Substitutions in a minibinder against a Kocuria DUF4352 protein

The target, a DUF4352 domain-containing protein from Kocuria, possibly one domain of it: MAAGSDERVLTFAVKDIEVDPACTGEFAGEPEVGHFVAVDIEAETAAQPTFDEAMQGQDYQFNPFSWKFIDANGTTANSVTSDGTYSCFSEAETLPDMIGAAERVTGKLVLDIPTTEGILVYEDPISGTAWEWNIPA

The starting binder, of 76 residues: GNYFPWYKILMLGKLKDGIVKKTVYVPREEMEDPSTLYNLILAFLEILRELDPERKEPPKIRVFVIPVREPEEDQQ

The predicted pose of the binder on its target:
Amino acid sequence: MAAGSDERVLTFAVKDIEVDPACTGEFAGEPEVGHFVAVDIEAETAAQPTFDEAMQGQDYQFNPFSWKFIDANGTTANSVTSDGTYSCFSEAETLPDMIGAAERVTGKLVLDIPTTEGILVYEDPISGTAWEWNIPA
Amino acid sequence: GNYFPWYKILMLGKLKDGIVKKTVYVPREEMEDPSTLYNLILAFLEILRELDPERKEPPKIRVFVIPVREPEEDQQ
Repeated sequence: MAAGSDERVLTFAVKDIEVDPACTGEFAGEPEVGHFVAVDIEAETAAQPTFDEAMQGQDYQFNPFSWKFIDANGTTANSVTSDGTYSCFSEAETLPDMIGAAERVTGKLVLDIPTTEGILVYEDPISGTAWEWNIPA
Repeated sequence: GNYFPWYKILMLGKLKDGIVKKTVYVPREEMEDPSTLYNLILAFLEILRELDPERKEPPKIRVFVIPVREPEEDQQ
């Protein structure tokens, strides 16, 4: 937490995880790494001035580099995205790219992972806090 | 760890026989000028027009602006 132990920039929940989703986007492509995984996220950001103080004038992003996949053998995947991950779903279904202060957003984030069993990890770059989910969920 | 000196601009266009993809990496500071993205989109639309010159309607496109730490060398 950039501002203090009791302050939050982001509160989020993973509502669902689907391996090999049926992509519905008009520009849907194919996985390049192995398998698409759709992660349904609900998130809420802090109000100003707390948000801007922590984010230094930037919006919050669920950046792909903050996600990791660790397979059943304990091997961390070299990559968890590919160009197809951005276009699997329509813009309306996709989690917003940039999230400002005092926003509540919902949407899908898509990853491309080499296998269908393992652990998905998100590390918040602001706080350094990390969360884990089993795949399959 | 929150600094990303580049943006990956991923542009997708829908043509009759498939999806056309174009990727451009742009330094972070150049993206501060909104004409940078606008001109990339115009150039992409020209590519799509050249690929299907008989098209009467504008092609549909989708554009992603992705912060990255460095340009990717692997274009598979």

The site combines helical target residues, including F65, D83, Y86, S87 and E91, with loops carrying E26, F27, E32, Q61, N63 and D97. It mixes aromatic rings with acidic groups, and the binder meets it mainly with three strands. Nothing here is measured in a lab: both the structures and the effects come from computation. Each round modifies the baseline, the best design up to that point.

Round 1 makes F64→R and V65→L in the binder's third strand, and the predicted effect is negative. F64 lies against the target's Y86 and S87. Arginine stays beside Y86, hydrogen-bonds to its backbone and forms a salt bridge with D97, while L65 gains contacts with the target's D97 and M98. Binder F4 leaves the target's F65, but these largely favorable-looking changes do not explain the decline.

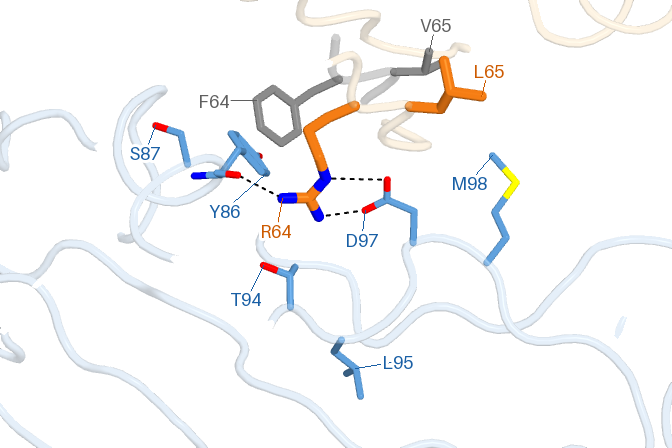
F64→R and V65→L near target Y86, D97 and M98, with old side chains gray, new ones orange and target residues blue. Each close-up shows one of several predicted models, with close polar atoms joined by dashes; the text counts only contacts that most of the models share.

Round 2 combines K14→E and R62→Y, and predicted affinity falls steeply, with no reliable placement of the binder. In the baseline, both residues touch the target's F27; K14 also bonds to the backbone of E26, and R62 to that of F89 while resting on E91. Removing positive charge beside these glutamates is a plausible cost.

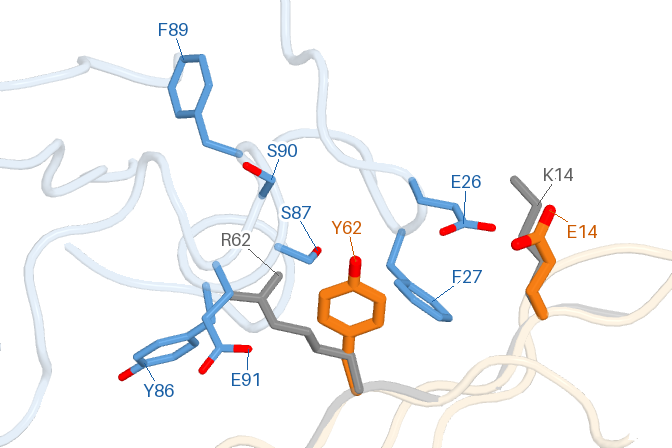
K14→E and R62→Y laid onto the baseline pose, near target E26, F27 and E91.

With L10→V and T23→P, round 3 gives a much poorer predicted binder whose position is uncertain. L10 in the first strand leans on the target's D83, which T23 in the second only grazes. Valine has less reach and proline may disrupt the strand, so either could be responsible.

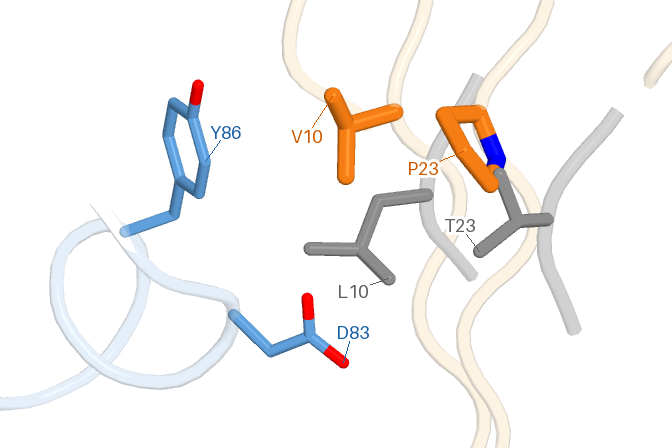
L10→V and T23→P near target D83 and Y86.

Round 4 introduces K8→R and P67→A, which together are expected to enhance affinity. R8 preserves the salt bridge to the target's D83. P67 only skims the surface, whereas A67 makes backbone hydrogen bonds to the target's Q61 and N63, plausibly because alanine has the amide hydrogen that proline lacks. Binder Y7 and L10 also gain contact with target M98 and Y86, respectively. Neither substitution is isolated, and both enter the baseline.

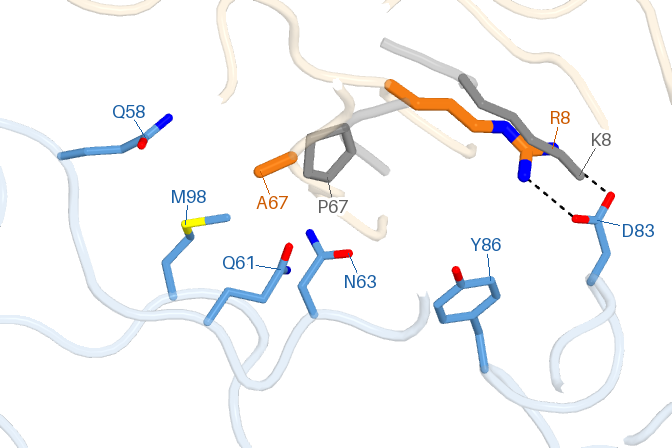
K8→R and P67→A near target Q61, N63 and D83.

Round 5, G13→I with R62→F, underperforms badly in silico and yields no trustworthy complex. Phenylalanine cannot supply the side-chain hydrogen bonds available to R62, whose target partners now include T94 as well as F89. Isoleucine adds bulk where G13 just brushes the target's F27, so crowding is also possible.

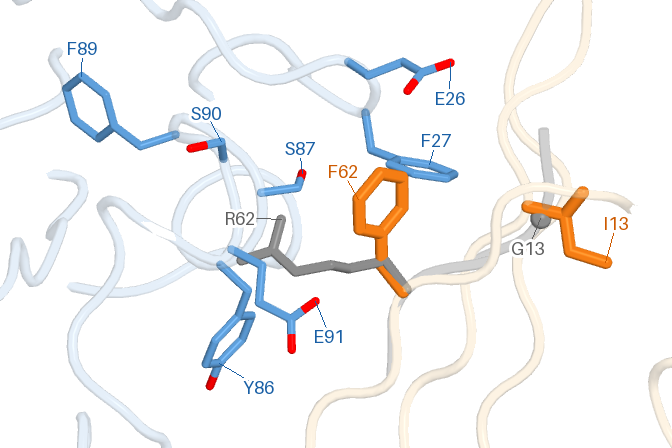
G13→I and R62→F laid onto the baseline pose, near target F27, F89 and E91.

In round 6, L12→Y and R62→H are expected to reduce affinity greatly, and the binding mode is unresolved. Both original residues touch the target's F27. Histidine is shorter than arginine and mostly neutral, so it probably cannot span the same partners. The tyrosine's own effect is unknown.

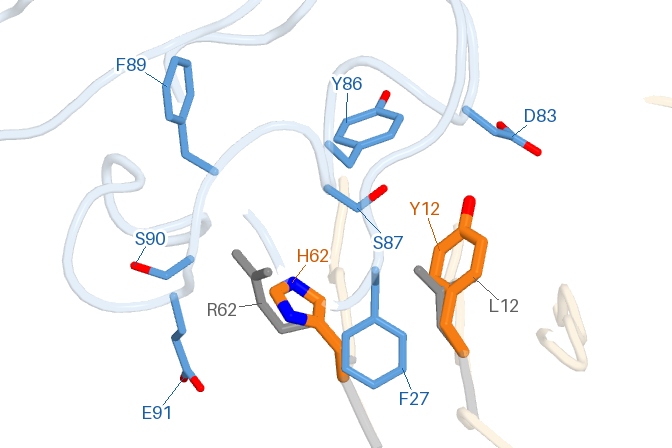
L12→Y and R62→H laid onto the baseline pose, near target F27, Y86 and E91.

Round 7 pairs R28→E with A67→V, and predicted affinity drops sharply, leaving no dependable pose. R28, in the binder's first helix, bonds to the backbone of target Q56 and lies against Q58. Glutamate cannot donate that bond, and branched valine might disturb A67's close approach to the target's Q61 and N63.

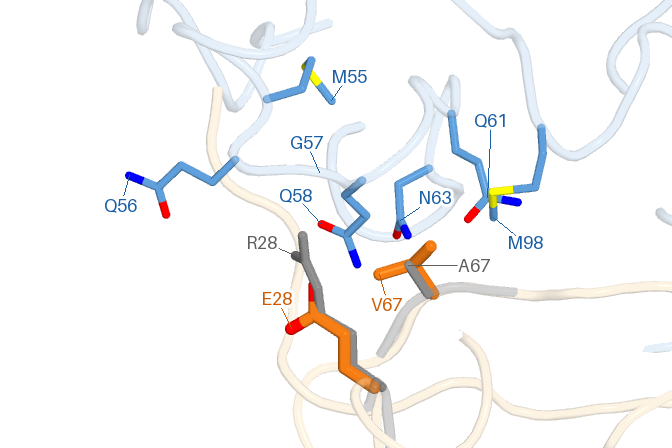
R28→E and A67→V laid onto the baseline pose, near target Q56, Q58, Q61 and N63.

After F64→Y and Q75→L in round 8, the design is a far poorer predicted binder. Y64 keeps the target's Y86 and S87 and adds a bond to the Y86 backbone, but loses contact with D97. Binder R28, R62 and V65 lose hydrogen bonds to target Q56, T94 and Q61, respectively. Position 75 has no stable contact either way, so the tyrosine may be unsettling its neighbors, though this is unproven.

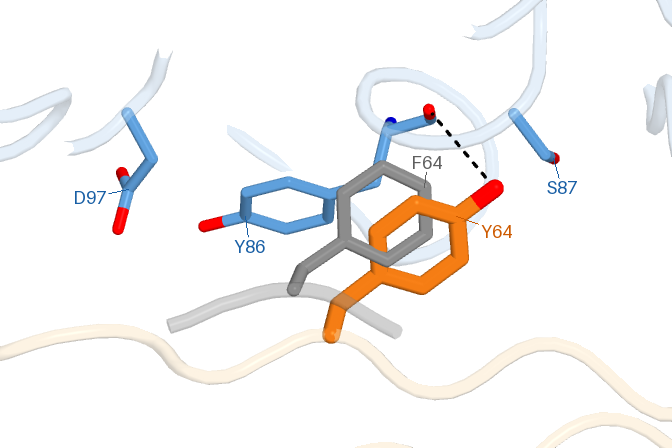
F64→Y near target Y86, S87 and D97.

Round 9 repeats F64→R and V65→L on the current baseline, and predicted affinity rises. R64 again bonds to the target's Y86 backbone and pairs with D97. L65 retains backbone bonds that V65 now makes to the target's Q61 and D97, while binder N2 and Y3 pick up contacts with target Q58, A54 and M55. The only sequence differences from round 1 are R8 and A67, suggesting that the pair's value depends on how the strand is already seated. Both substitutions are carried forward.

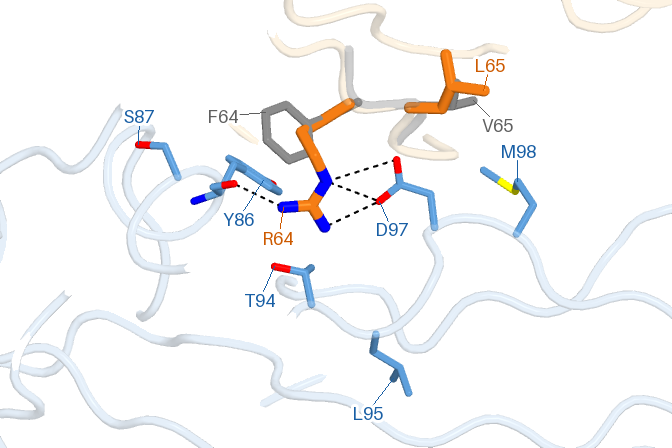
F64→R and V65→L near target Y86, D97 and M98.

Round 10 makes R64→F and L65→P, with a strongly negative predicted effect and no credible docking. Phenylalanine gives up the salt bridge to target D97, but earlier baselines accommodate it. Proline is the likelier culprit, since it removes an amide hydrogen where the binder's backbone bonds to the target's Q61 and D97.

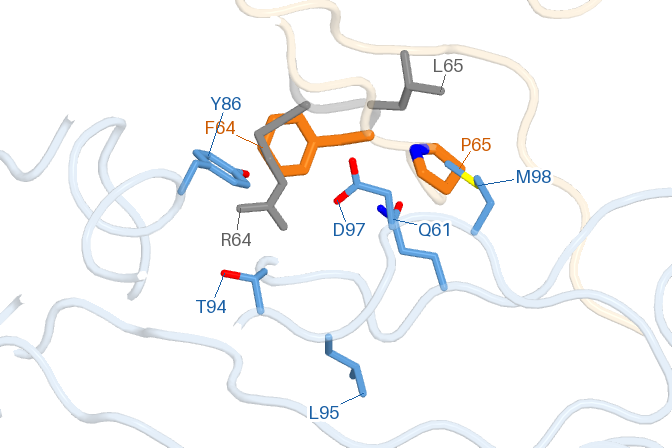
R64→F and L65→P laid onto the baseline pose, near target Q61, Y86 and D97.

Round 11, with I19→K and L65→F, underperforms in silico. K19 in the second strand stays against the target's F27 and adds bonds to the backbone of F27 and A28. The new phenylalanine keeps leucine's backbone bonds and reaches target M98, while the binder's N-terminal contacts rearrange. The contacts offer no clear reason for the loss.

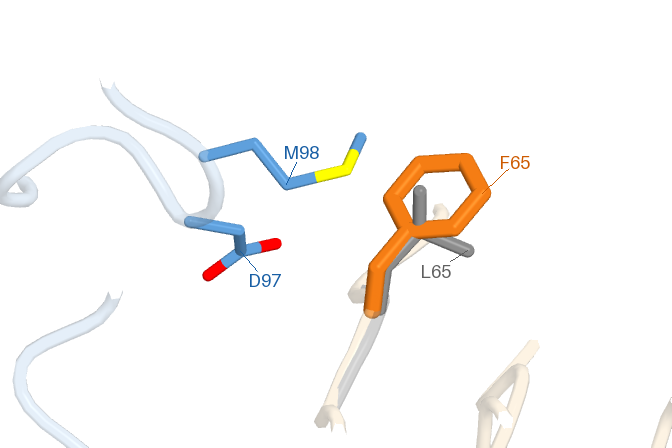
L65→F near target D97 and M98.

N2→K and K14→E in round 12 lower predicted affinity severely, and the binder has no settled position. N2 in the N-terminal loop bonds to the target's Q58, and K14 sits against E26 and F27. As in round 2, glutamate at 14 would face a like charge, although it is never tested alone.

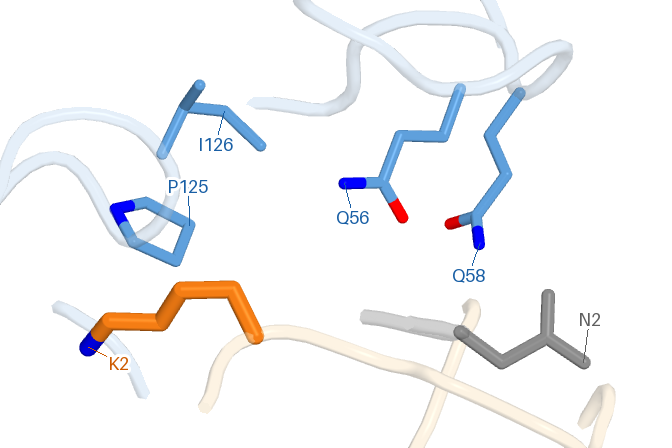
N2→K laid onto the baseline pose, near target Q56, Q58 and I126.

Round 13 makes E54→G and R64→V, and predicted affinity is essentially unchanged. Loop position 54 has no persistent contact. V64 still touches the target's Y86 but loses the hydrogen bond to it and the D97 salt bridge, while binder R62 takes up a bond to the Y86 backbone. That may compensate, and the salt bridge appears dispensable. The baseline keeps E54 and R64.

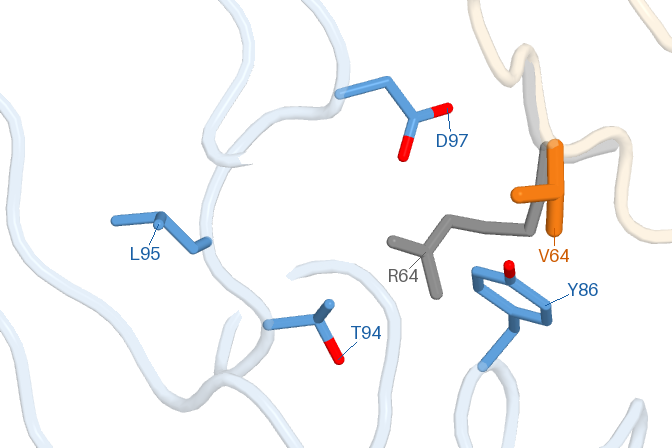
R64→V near target Y86 and D97.

Round 14 brings in F4→T and L12→F, giving a better predicted binder. In the N-terminal loop, T4 gives up contact with the target's N63 and P125 but stays on its F65 and hydrogen-bonds to Q58. Where L12 touches only the target's F27, F12 also reaches Y86 and S87, so the larger ring plausibly fills the space between the aromatics. Several bonds from the binder's first three residues disappear. The pair shares the credit and joins the baseline.

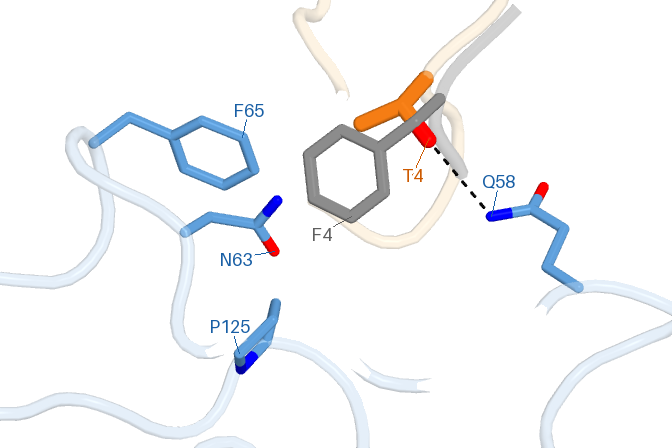
F4→T near target Q58, N63, F65 and P125.

In round 15, N2→Q and I61→D are expected to reduce affinity substantially. Both positions make only glancing contact, yet the binder shifts, T4 loses the target's Q58 and F65, and R8 loses its salt bridge to D83. Aspartate may destabilize the third strand or be repelled by the nearby target E26.

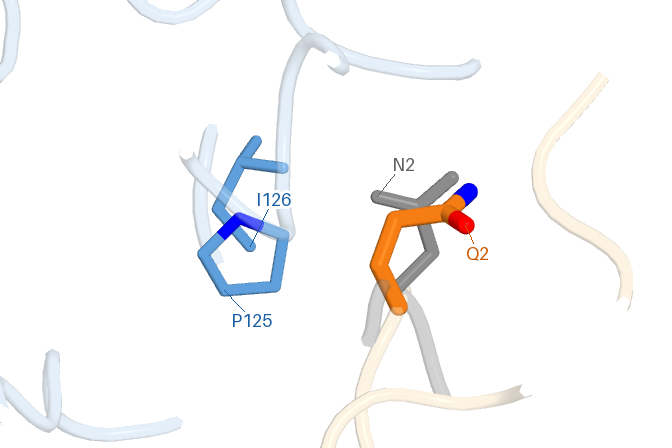
N2→Q near target P125 and I126.

Round 16 tries F12→E and R62→K, and the predicted effect is heavily negative, with no convincing complex. Glutamate puts a charge where F12 meets the target's F27 and Y86. Lysine keeps R62's charge but lacks the flat, branched group suited to bonding both target F89 and T94. Either could account for the result.

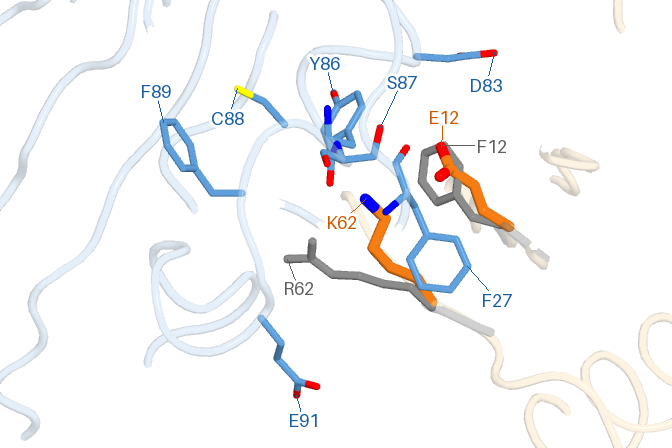
F12→E and R62→K laid onto the baseline pose, near target F27, Y86 and E91.

With K14→F and L65→I, round 17 sees predicted affinity fall a long way, and the pose becomes indeterminate. Phenylalanine might suit the target's F27 but cannot replace lysine's bond to the E26 backbone. Isoleucine changes the shape next to target M98, though the similarly branched valine is accommodated earlier, making position 14 the stronger suspect.

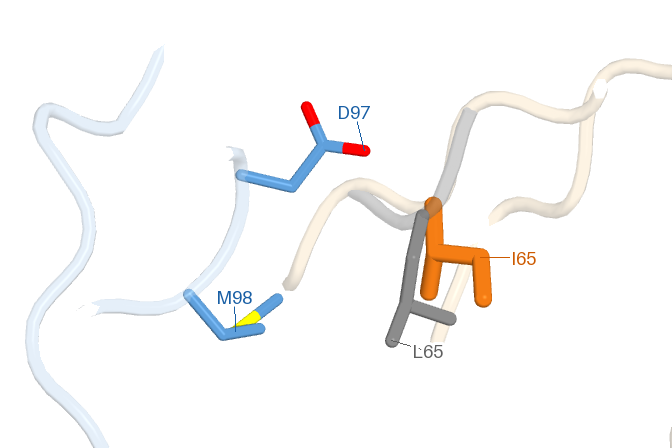
L65→I laid onto the baseline pose, near target D97 and M98.

Round 18 combines I19→A and R62→F and underperforms by a wide margin in silico, without a reliable binding mode. Both original side chains help cover the target's F27. Alanine probably falls short of that ring, and phenylalanine again removes arginine's charge and hydrogen-bond donors.

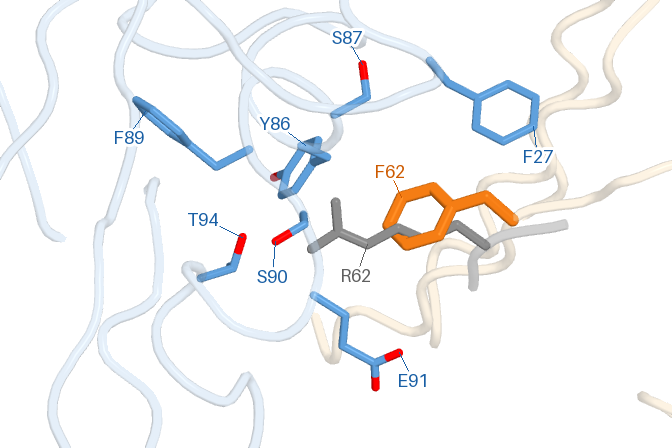
R62→F near target F27, F89, E91 and T94.

Round 19 makes K21→N and I61→D, producing a much poorer predicted binder that cannot be placed with confidence. K21 in the second strand forms salt bridges with the target's E32 and D83, which neutral asparagine cannot do. I61 hardly reaches the target's F27, but aspartate there also accompanies the decline in round 15, so blame remains shared.

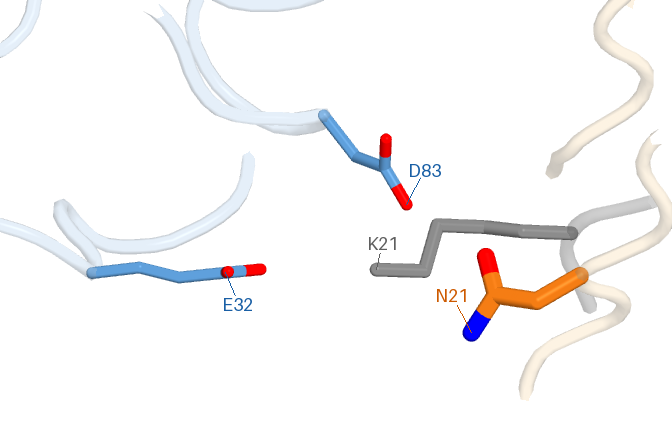
K21→N laid onto the baseline pose, near target E32 and D83.

The best design comes from round 14 and carries F4→T, K8→R, L12→F, F64→R, V65→L and P67→A. Its interface is confidently modelled, and it is a far better predicted binder than the start.

Its sequence is: GNYTPWYRILMFGKLKDGIVKKTVYVPREEMEDPSTLYNLILAFLEILRELDPERKEPPKIRVRLIAVREPEEDQQ

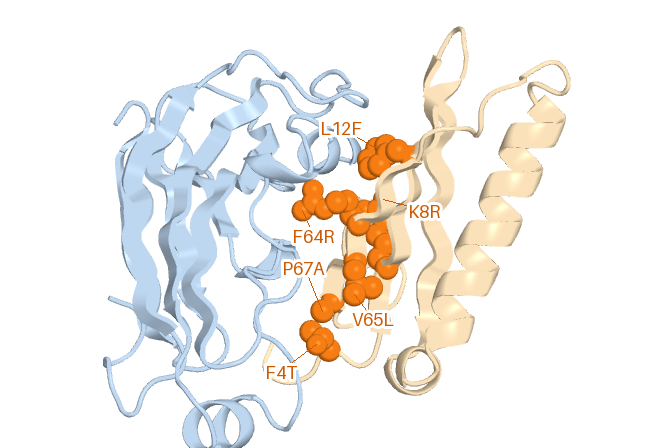
The whole final complex, with the target pale blue, the binder pale orange and side chains that differ from the start shown as orange spheres.

The predictions favor a binder that covers the target's aromatic rings and meets its acidic groups with long, basic side chains. Binder F12, L10, I19 and I66 provide nonpolar cover around target F27 and Y86. Binder R8 and K21 pair with target D83, K21 also with E32, and K14 and K60 engage E26. Arginine looks especially worth keeping at binder position 62, where it spans target F27, F89, S90, E91 and T94. Every variant replacing it or K14 fares far worse, though each carries a second substitution.

Along the third strand, the models favor a backbone free to hydrogen-bond to target Q61, N63 and D97, with leucine at binder position 65 and alanine at 67. Position 64 needs to lie against target Y86 and accepts arginine or valine, and a small polar threonine at position 4 fits beside target Q58. The changes to avoid, judging from paired substitutions, are proline at binder positions 23, 65 or 67, tyrosine at 64, loss of the positive charge at 21, and acidic residues at 12, 14, 28 or 61.